Editing an antibody Fv against a PACMAD clade thioredoxin

The target is thioredoxin from the PACMAD clade: MASEEGQVIACHTKAEFESQMNKAKDAGKLVVIDFTASWCGPCRFIAPVFVELAKKFTNAIFLKVDVDELKEVAAEYKIEAMPSFIFIKNGNKVDTIVGARKEEILAKVEQHAATASA

The starting Fv, with its heavy (HC) and light (LC) chains each numbered sequentially: VH: QVHLVQSGAEVKEPGSSVTVSCKASGGTFRKFSISWVRQAPGQGLEWMGGIILTFEKITSAQRFQGRVTFTADESTTTVYMDLSSLRSDDTAVYYCARNANFFGFRPNSDDDDDLNSWGQGTLVTVSS VL: EIVMTQSPATLSLSSGERATLSCRASRSVEPFLAWYQQKPGQAPRLLIYDASNRATGFSARFAGSGSGTEFTLTISSLQSEDSAIYYCQQLFEFPPFTFGQGTKVEIK

Here is the predicted structure of the unmutated complex.
């Protein structure tokens, strides 16, 4: 049984992806989406970092989408390079990072996961 | 195995344009990322830009923006580089390469030979 | 853009010696660093990818190491066919994916 630690949720269908997006929106949580592919070396490099961020920021939802598996979702978000990290709040894109930019990803997660009332 | 064959050498006047073709065989063309690298006589390698065929995404080094573009024709599995407003310091050998641009050098296939997929080079000479 | 600086410019050694080539990045490129070998009149060949993975077709005499800003290519026992120019390239930040200026390796 998984612990209370956060985890990266791999979305294998569009329905699964939209379910996670709706859940996060209803809960008012930040969503961070890792758009990736199996053939992408930098994507494999950053994947453990993303897992650690998910464990640390349990008040955010961390999703992984393979662009070859979910081409429709990748097209919707206009993914043109990988890895790409899309930050969503209340159903709206609030930030984008292109590349395996470990320090920048951490800073953006910290920025967008913070709330004035927390 | 992926093979890249480029068009032949060209001699051009200043102010004109050149098109260099790069025909790919082997592999799955739509999954290619093709980069272009040039080398002036006696000089090092200079990355110019390329095309990510999966996304039809073009990128180029800032110094070439406005002068270079990249296109692809899936039916002939050919990528093209067009460089305009040529000047004498554009004299170089131009290479296409199927290797990492955005994504590193790890292709989807287990074919390590894809990591050596450079075209033979195309000499473009711009008369001074 | 990230500047890649190679040293030395030329490395002249006897057959059988150990060659050590350096590549420094102006900012961290993590392990996203490639090495290429180029012989006269030929296209470059990928030698090392992701800093330390040797491409197929190169002898175990070639080894890459490093991460962050400091990278090294070592040729453990220099052979005559290793005479070439070696380039590093960062694949972390674009555009451009910057090359170093090259290190020429010669056999005395």
């Amino acid at each position: 049984m998984a612990s209370e630690e956060g985890q990266v949720i791999a979305c294998h269908t569009k329905a699964e992806f939209e379910s996670q997006m709706n859940k996060a929106k209803d809960a008012g949580k930040l969503v961070v989406i890792d758009f990736t592919a199996s053939w992408c070396g930098p994507c494999r490099f950053i994947a453990p970092v993303f897992v650690e961020l998910a464990k640390k920021f349990t008040n955010a939802i961390f999703l992984k989408v393979d662009v070859d598996e979910l081409k429709e979702v990748a097209a919707e978000y206009k993914i043109e390079a990988m890895p790409s990290f899309i930050f969503i709040k209340n159903g709206n894109k609030v930030d984008t990072i292109v590349g395996a930019r470990k320090e920048e990803i951490l800073a953006k997660v910290e920025q967008h996961a913070a709330t004035a009332s927390a | 195995q992926v093979h890249l064959v480029q068009s032949g050498a060209e001699v051009k006047e200043p102010g004109s344009s050149v098109t260099v073709s790069c025909k790919a065989s082997g592999g799955t063309f739509r999954k290619f990322s093709i980069s272009w690298v040039r080398q002036a006589p006696g000089q090092g390698l200079e990355w110019m830009g390329g095309i990510i065929l999966t996304f039809e995404k073009i990128t180029s080094a800032q110094r070439f923006q406005g002068r270079v573009t990249f296109t692809a024709d899936e039916s002939t599995t050919t990528v093209y580089m067009d460089l305009s407003s040529l000047r004498s310091d554009d004299t170089a050998v131009y290479y296409c390469a199927r290797n990492a641009n955005f994504f590193g050098f790890r292709p989807n296939s287990d074919d390590d030979d894809d990591l050596n997929s450079w075209g033979q080079g195309t000499l473009v000479t711009v008369s001074s | 853009e990230i500047v890649m600086t190679q040293s030395p410019a030329t490395l002249s050694l006897s057959s059988g010696e150990r060659a050590t080539l350096s590549c420094r990045a102006s900012r961290s490129v993590e392990p996203f660093l490639a090495w290429y070998q180029q012989k006269p009149g030929q296209a470059p060949r990928l030698l090392i990818y992701d800093a330390s993975n040797r491409a197929t077709g190169f002898s175990a005499r070639f080894a890459g190491s490093g991460s962050g800003t400091e990278f090294t290519l070592t040729i453990s026992s220099l052979q005559s066919e290793d005479s070439a120019i070696y380039y590093c390239q960062q694949l972390f930040e674009f555009p451009p994916f910057t090359f170093g200026q090259g290190t020429k390796v010669e056999i005395k």

All structures and binding effects described here are predicted by computation, not measured.

The first variant puts tyrosine in place of HC Phe102, in CDR-H3, and is predicted to impair binding. The phenylalanine only grazes target Ala81. With the added hydroxyl, the Fv has no reliable placement on the target, so the cause cannot be traced to a contact. The starting design remains the template, the running best against which each variant is compared.

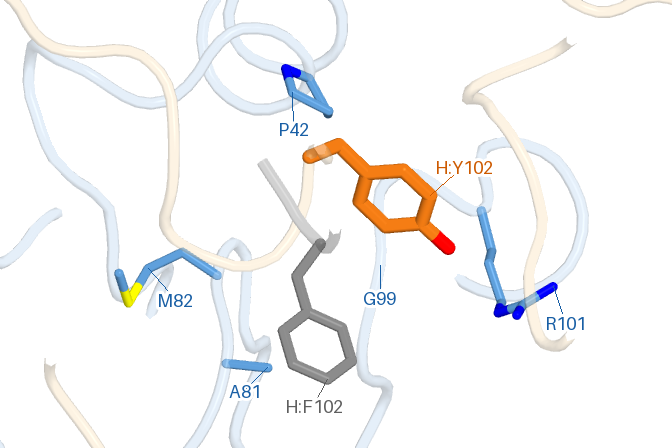
Tyrosine in place of HC Phe102 near target Pro42, Ala81 and Met82, with the old side chain gray, the new one orange and target residues blue. Dashes in these pictures mark polar contacts in a single prediction; a bond that most other predictions lack is treated as absent in the text.

Proline in place of HC Leu53 in CDR-H2, together with valine in place of HC Asn116 in CDR-H3, comes out behind in the prediction. Neither original residue touches the target consistently, and the variant's position is uncertain. Both new residues restrict the backbone, so altered loop shape is a possible cause. Neither edit is kept.

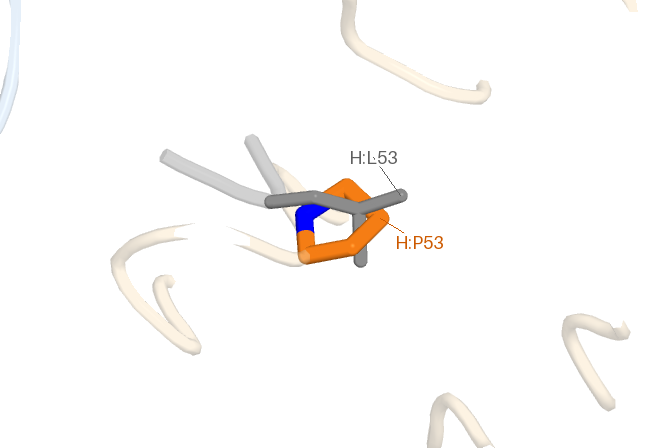
Proline in place of HC Leu53, overlaid on the template's pose, with no target residue near enough to show.

Valine in place of HC Asn108 and tryptophan in place of LC Phe92 give a predicted loss. In the template, HC Asn108 brushes target Ser38 and Trp39, while LC Phe92, in CDR-L3, rests against target Arg101. The larger ring may fit poorly there, but the variant has no dependable pose in which to check this. The template stands.

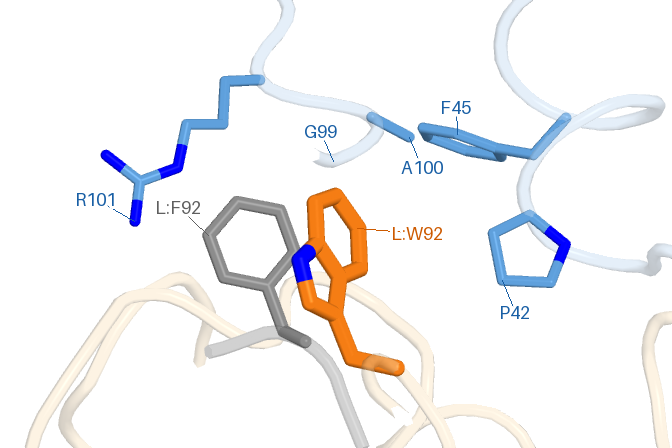
Tryptophan in place of LC Phe92, with target Phe45, Ala100 and Arg101 among the residues shown.

Glutamine in place of HC Phe103 and aspartate in place of HC Pro107, both in CDR-H3, are predicted to improve binding. The phenylalanine lay against target Ala81 and Met82, and the proline skimmed target Trp39. Neither replacement makes a lasting contact, so the contacts do not explain the gain. A more polar, less constrained loop may simply settle better. This variant becomes the template.

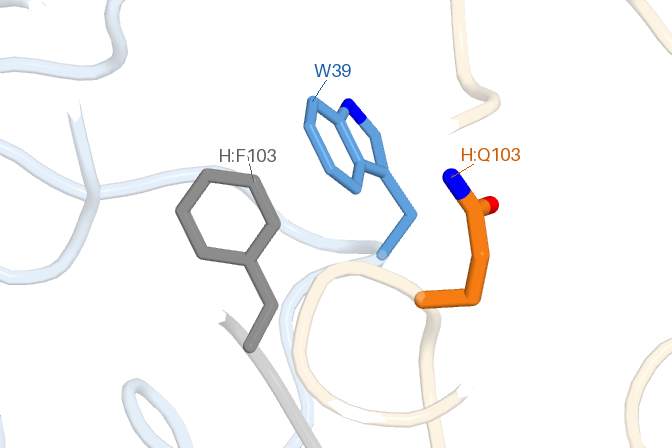
Glutamine in place of HC Phe103 near target Trp39, with the old binder overlaid on the new pose.

The next variant has valine in place of HC Thr54, isoleucine in place of HC Asn99 and asparagine in place of HC Arg106. It is predicted to destabilize the complex severely. Of the original residues, only HC Thr54 in CDR-H2 reaches the target, lightly touching its Trp39 and Val67. No trustworthy pose emerges, and the loss cannot be assigned to any one edit. All are dropped.

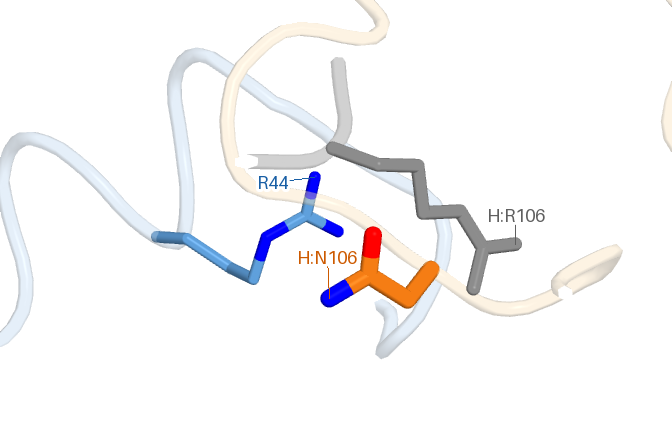
Asparagine in place of HC Arg106 near target Arg44, overlaid on the template's pose.

Serine in place of HC Asn99, phenylalanine back in place of HC Gln103 and isoleucine in place of LC Pro31 are predicted to diminish binding. The two HC residues have no regular partner on the target, whereas LC Pro31, in CDR-L1, sits against the helical target residue Phe45. Replacing it could disturb both that contact and the loop's shape, though the variant's placement is too uncertain to tell. The template is unchanged.

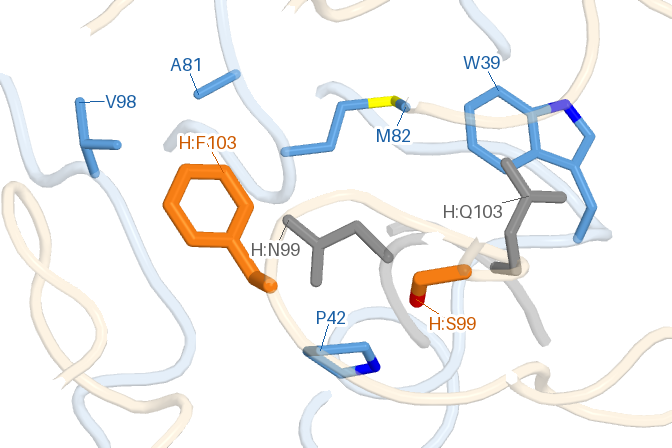
Phenylalanine in place of HC Gln103 and serine in place of HC Asn99, overlaid on the template's pose near target Trp39, Pro42, Ala81 and Met82.

With valine in place of HC Ala100 as its only edit, the next variant comes out behind in the prediction. This CDR-H3 position makes no sustained contact with the target as either residue, so any effect is presumably on the Fv's own packing. Alanine stays in the template.

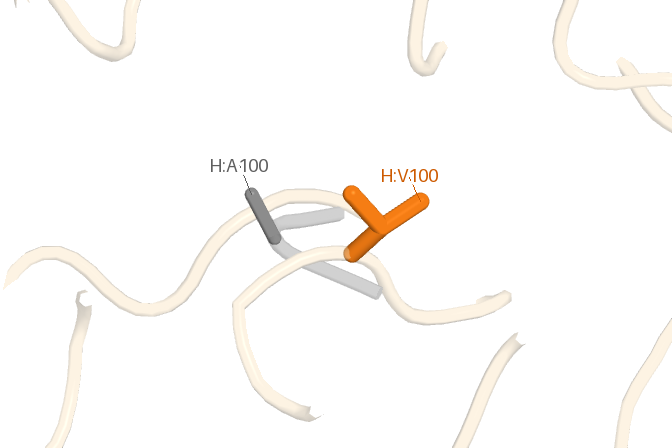
Valine in place of HC Ala100, with no target residue within drawing range.

Tryptophan in place of HC Thr54, tyrosine in place of HC Phe102 and asparagine in place of HC Arg106 are predicted to stabilize the complex. Where threonine only grazed target Trp39 and Val67, tryptophan lies against both and extends to target Asp68 and Lys71. Its broad ring suits a patch made of aromatic and aliphatic surfaces with polar groups at the edge. HC Tyr102 now brushes target Pro42, and HC Asn106 brushes target Trp39, Gly41 and Pro42, where their predecessors had no stable contact.

The tryptophan is the most visible change, but nothing isolates its contribution. The other two edits both appeared earlier in losing variants, which suggests that context matters. All three enter the template.

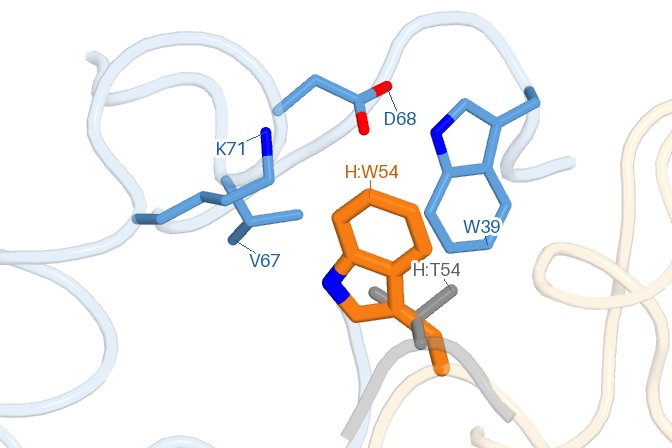
Tryptophan in place of HC Thr54, beside target Trp39, Val67, Asp68 and Lys71.

Tyrosine in place of LC Phe92 gives a predicted loss. Both rings lean on target Arg101, so the contacts offer no clear explanation. The hydroxyl may bring a desolvation cost without finding a partner. The template keeps phenylalanine.

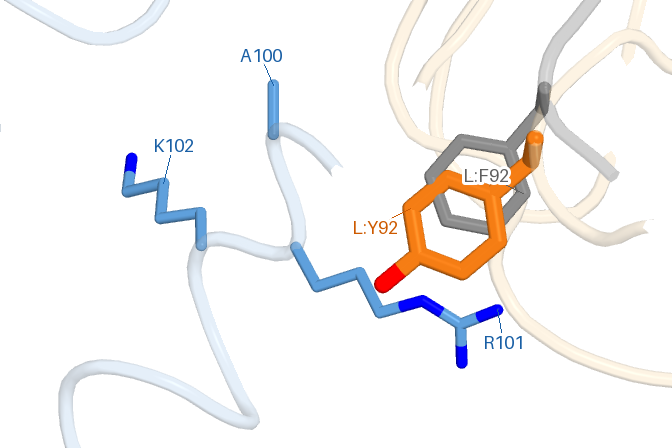
Tyrosine in place of LC Phe92, beside target Ala100, Arg101 and Lys102.

Glutamate in place of HC Lys31 and serine in place of HC Asn101 are predicted to impair binding. HC position 31, in CDR-H1, lies against target Trp39 with either side chain, but glutamate brings a negative charge close to target Asp68. The shorter serine keeps the asparagine's light touch on target Pro42 and loses the one on target Gly41. Charge repulsion is a plausible cause, although the edits are not tested apart. Both are discarded.

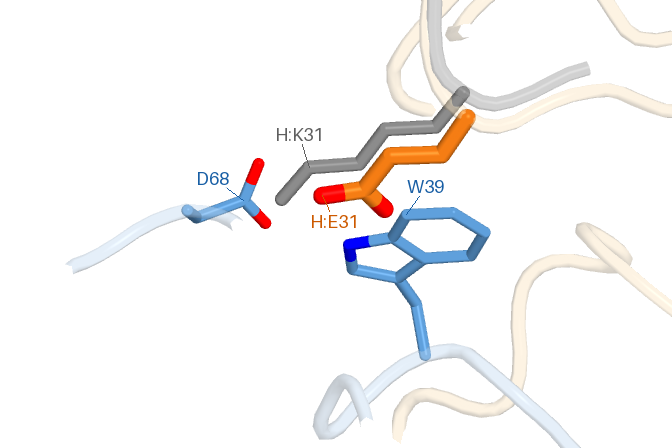
Glutamate in place of HC Lys31, beside target Trp39 and Asp68.

A variant with tyrosine in place of HC Trp54 and arginine in place of LC Phe92 comes out behind in the prediction. The tyrosine still covers target Trp39, Val67 and Asp68, and it hydrogen-bonds to Asp68 and the Val67 backbone, but it no longer reaches target Lys71. HC Arg30 also gains a salt bridge to target Asp68. On the LC, however, a ring resting on target Arg101 gives way to a like charge beside it. The new polar contacts apparently fail to offset the repulsion and lost packing, and the template stays as it is.

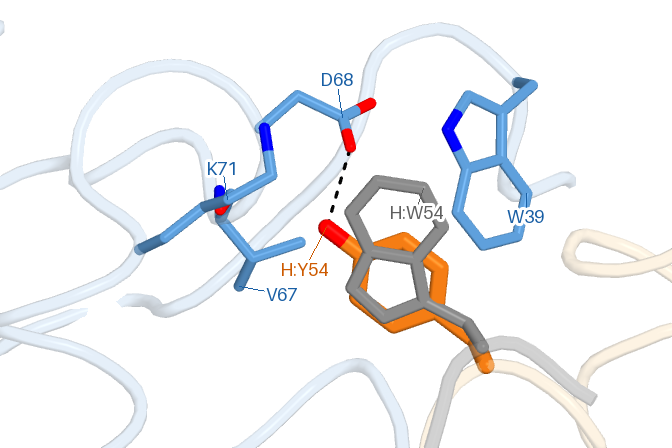
Tyrosine in place of HC Trp54, shown with target Trp39, Val67, Asp68 and Lys71.

Tyrosine in place of HC Phe55 and valine in place of HC Tyr102 bring a large predicted loss. HC Phe55, in CDR-H2, lies along the target loop of Ile79, Glu80, Ala81 and Met82, and tyrosine retains only the Glu80 contact. The Fv shifts on the target, and HC Trp54 loses touch with target Lys71. HC Val102 grazes target Pro42 as the tyrosine did. A hydroxyl may be hard to accommodate against this mostly nonpolar loop, though the valine could share responsibility. Neither edit is carried forward.

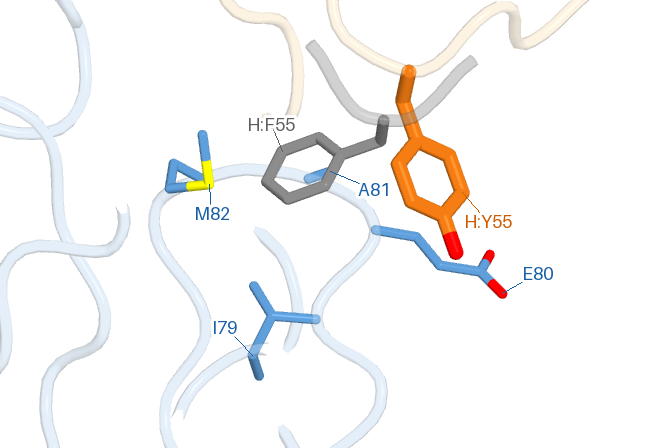
Tyrosine in place of HC Phe55, beside target Ile79, Glu80, Ala81 and Met82.

Leucine in place of HC Phe32 in CDR-H1, combined with valine in place of HC Ala100, is predicted to boost binding greatly. Neither position holds a contact with the target before or after, and the new contacts appear elsewhere in CDR-H3. HC Tyr102 now packs against target Trp39 and hydrogen-bonds to the backbone of target Met82, while HC Gln103 forms a backbone-to-backbone hydrogen bond with target Trp39.

The same valine lost on its own in an earlier template. One reading is that the smaller leucine makes room for it and together they reposition CDR-H3, but leucine is not tested alone and the template has changed in the meantime. This variant is the new template.

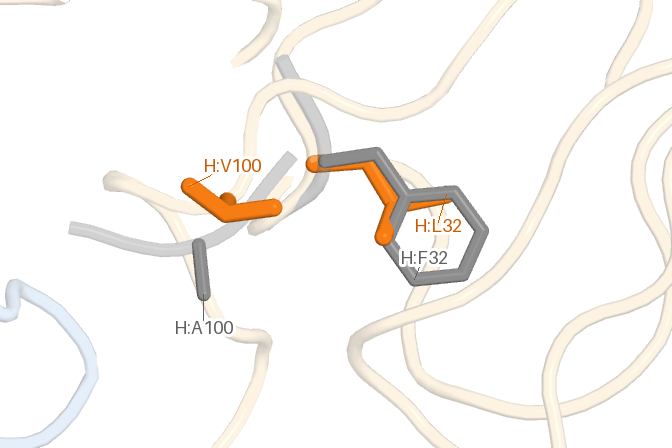
Leucine in place of HC Phe32 and valine in place of HC Ala100, with no target residue close enough to appear.

Glycine in place of HC Phe55 is predicted to diminish binding sharply. The edit removes a ring that spans target Val67 and the loop from Ile79 to Met82, and the Fv no longer finds a well-defined position. As a lone edit, it is the clearest evidence that this phenylalanine anchors the interface, although glycine may also loosen CDR-H2. Phenylalanine is retained.

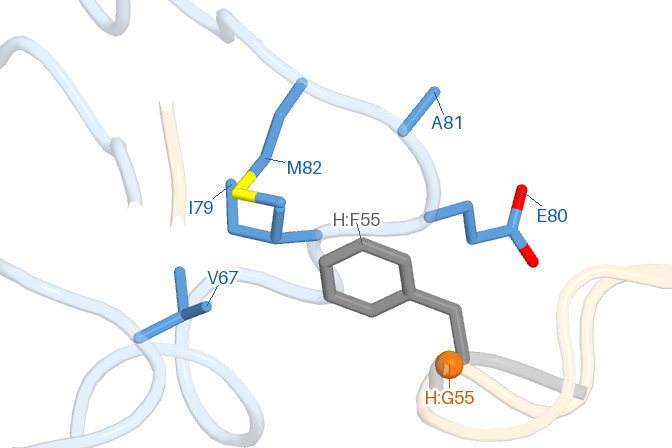
Glycine in place of HC Phe55, overlaid on the template's pose near target Val67, Ile79, Glu80, Ala81 and Met82.

Asparagine in place of HC Lys57 and tyrosine in place of HC Gly104 come out far behind in the prediction. The asparagine still lies against target Glu80, but trades the lysine's salt bridge for a hydrogen bond to that residue's backbone. The tyrosine packs on target Trp39 and makes a backbone hydrogen bond with it, where glycine made only slight contact. Meanwhile, HC Tyr102 loses its packing against target Met82, and HC Gln103 loses a hydrogen bond to target Arg44. The missing charge pair and a disturbed CDR-H3 probably outweigh the additions. The template holds.

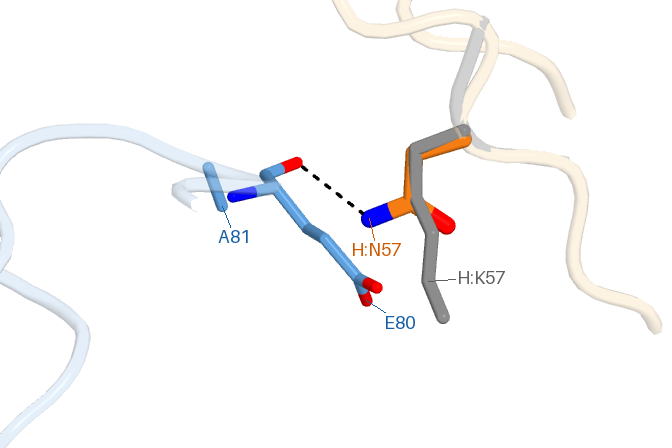
Asparagine in place of HC Lys57, beside target Glu80 and Ala81.

Histidine in place of HC Phe55 and leucine in place of LC Phe92 are predicted to destabilize the complex markedly. Histidine offers a smaller, more polar ring to the patch around target Val67, Ile79 and Met82, and leucine removes the aromatic face from beside target Arg101. The variant has no reliable pose, so the effects cannot be separated, but the result agrees with earlier losses at both positions. Both edits are set aside.

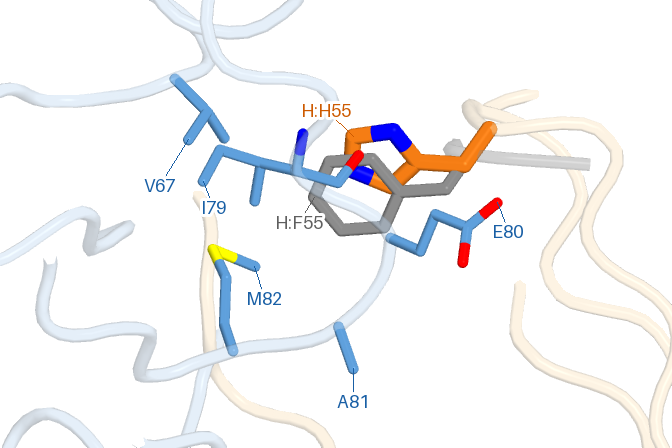
Histidine in place of HC Phe55, overlaid on the template's pose near target Val67 and the Ile79 to Met82 loop.

Alanine in place of HC Ser33, in CDR-H1, yields a predicted gain. Neither residue has a persistent contact with the target, so the interface does not account for it. Removing the hydroxyl may improve packing beneath the binding loops. The edit joins the template.

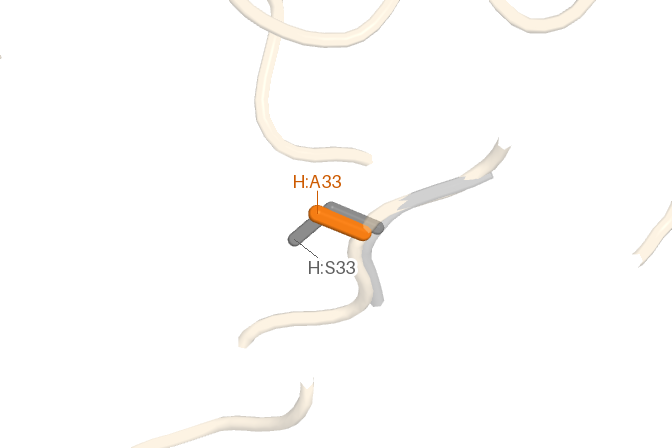
Alanine in place of HC Ser33, with no target residue near enough to draw.

This design is the best overall and comes out far ahead of the start in the prediction, with a well-defined modelled interface. It carries HC Leu32, Ala33, Trp54, Val100, Tyr102, Gln103, Asn106 and Asp107, with the LC unchanged.

Its sequence is: VH: QVHLVQSGAEVKEPGSSVTVSCKASGGTFRKLAISWVRQAPGQGLEWMGGIILWFEKITSAQRFQGRVTFTADESTTTVYMDLSSLRSDDTAVYYCARNVNYQGFNDNSDDDDDLNSWGQGTLVTVSS VL: EIVMTQSPATLSLSSGERATLSCRASRSVEPFLAWYQQKPGQAPRLLIYDASNRATGFSARFAGSGSGTEFTLTISSLQSEDSAIYYCQQLFEFPPFTFGQGTKVEIK

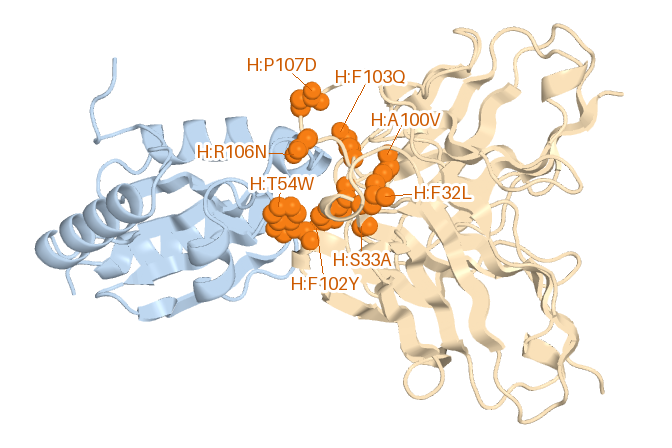
The final complex, with the target pale blue, the binder pale orange and side chains that differ from the start as orange spheres.

The predictions favor a binder that covers the target's exposed nonpolar patches with rings and matches the charges around them. HC position 55 is best served by phenylalanine, lying across target Val67 and Ile79 to Met82, with HC Ile52 alongside on target Ala81. A broad aromatic at HC 54, here tryptophan, covers target Trp39, Val67, Asp68 and Lys71. Positive side chains suit the acidic edge, where HC Lys31 pairs with target Asp68 and HC Lys57 with target Glu80.

In CDR-H3, the favored arrangement has HC Tyr102 against target Trp39 and Met82, with HC Asn101, Tyr102 and Gln103 hydrogen-bonding to the target backbone at Gly41, Met82 and Trp39, respectively. HC Gln103 also bonds to target Arg44. Modest nonpolar side chains at HC 32, 33 and 100 appear to support this arrangement without touching the target. On the LC, Pro31 and Phe32 cover target Phe45, with Phe32 also reaching target Pro42 and Ala100, while Phe92 and the acidic Glu93 hold target Arg101.

The predictions argue against removing the ring at HC 55 or making it more polar, and against replacing LC Phe92, even with tyrosine. On the weaker evidence of combined edits, they also disfavor a negative charge near target Asp68, a positive one near target Arg101, and new contacts gained at the expense of the target Glu80 salt bridge or the existing fit of CDR-H3.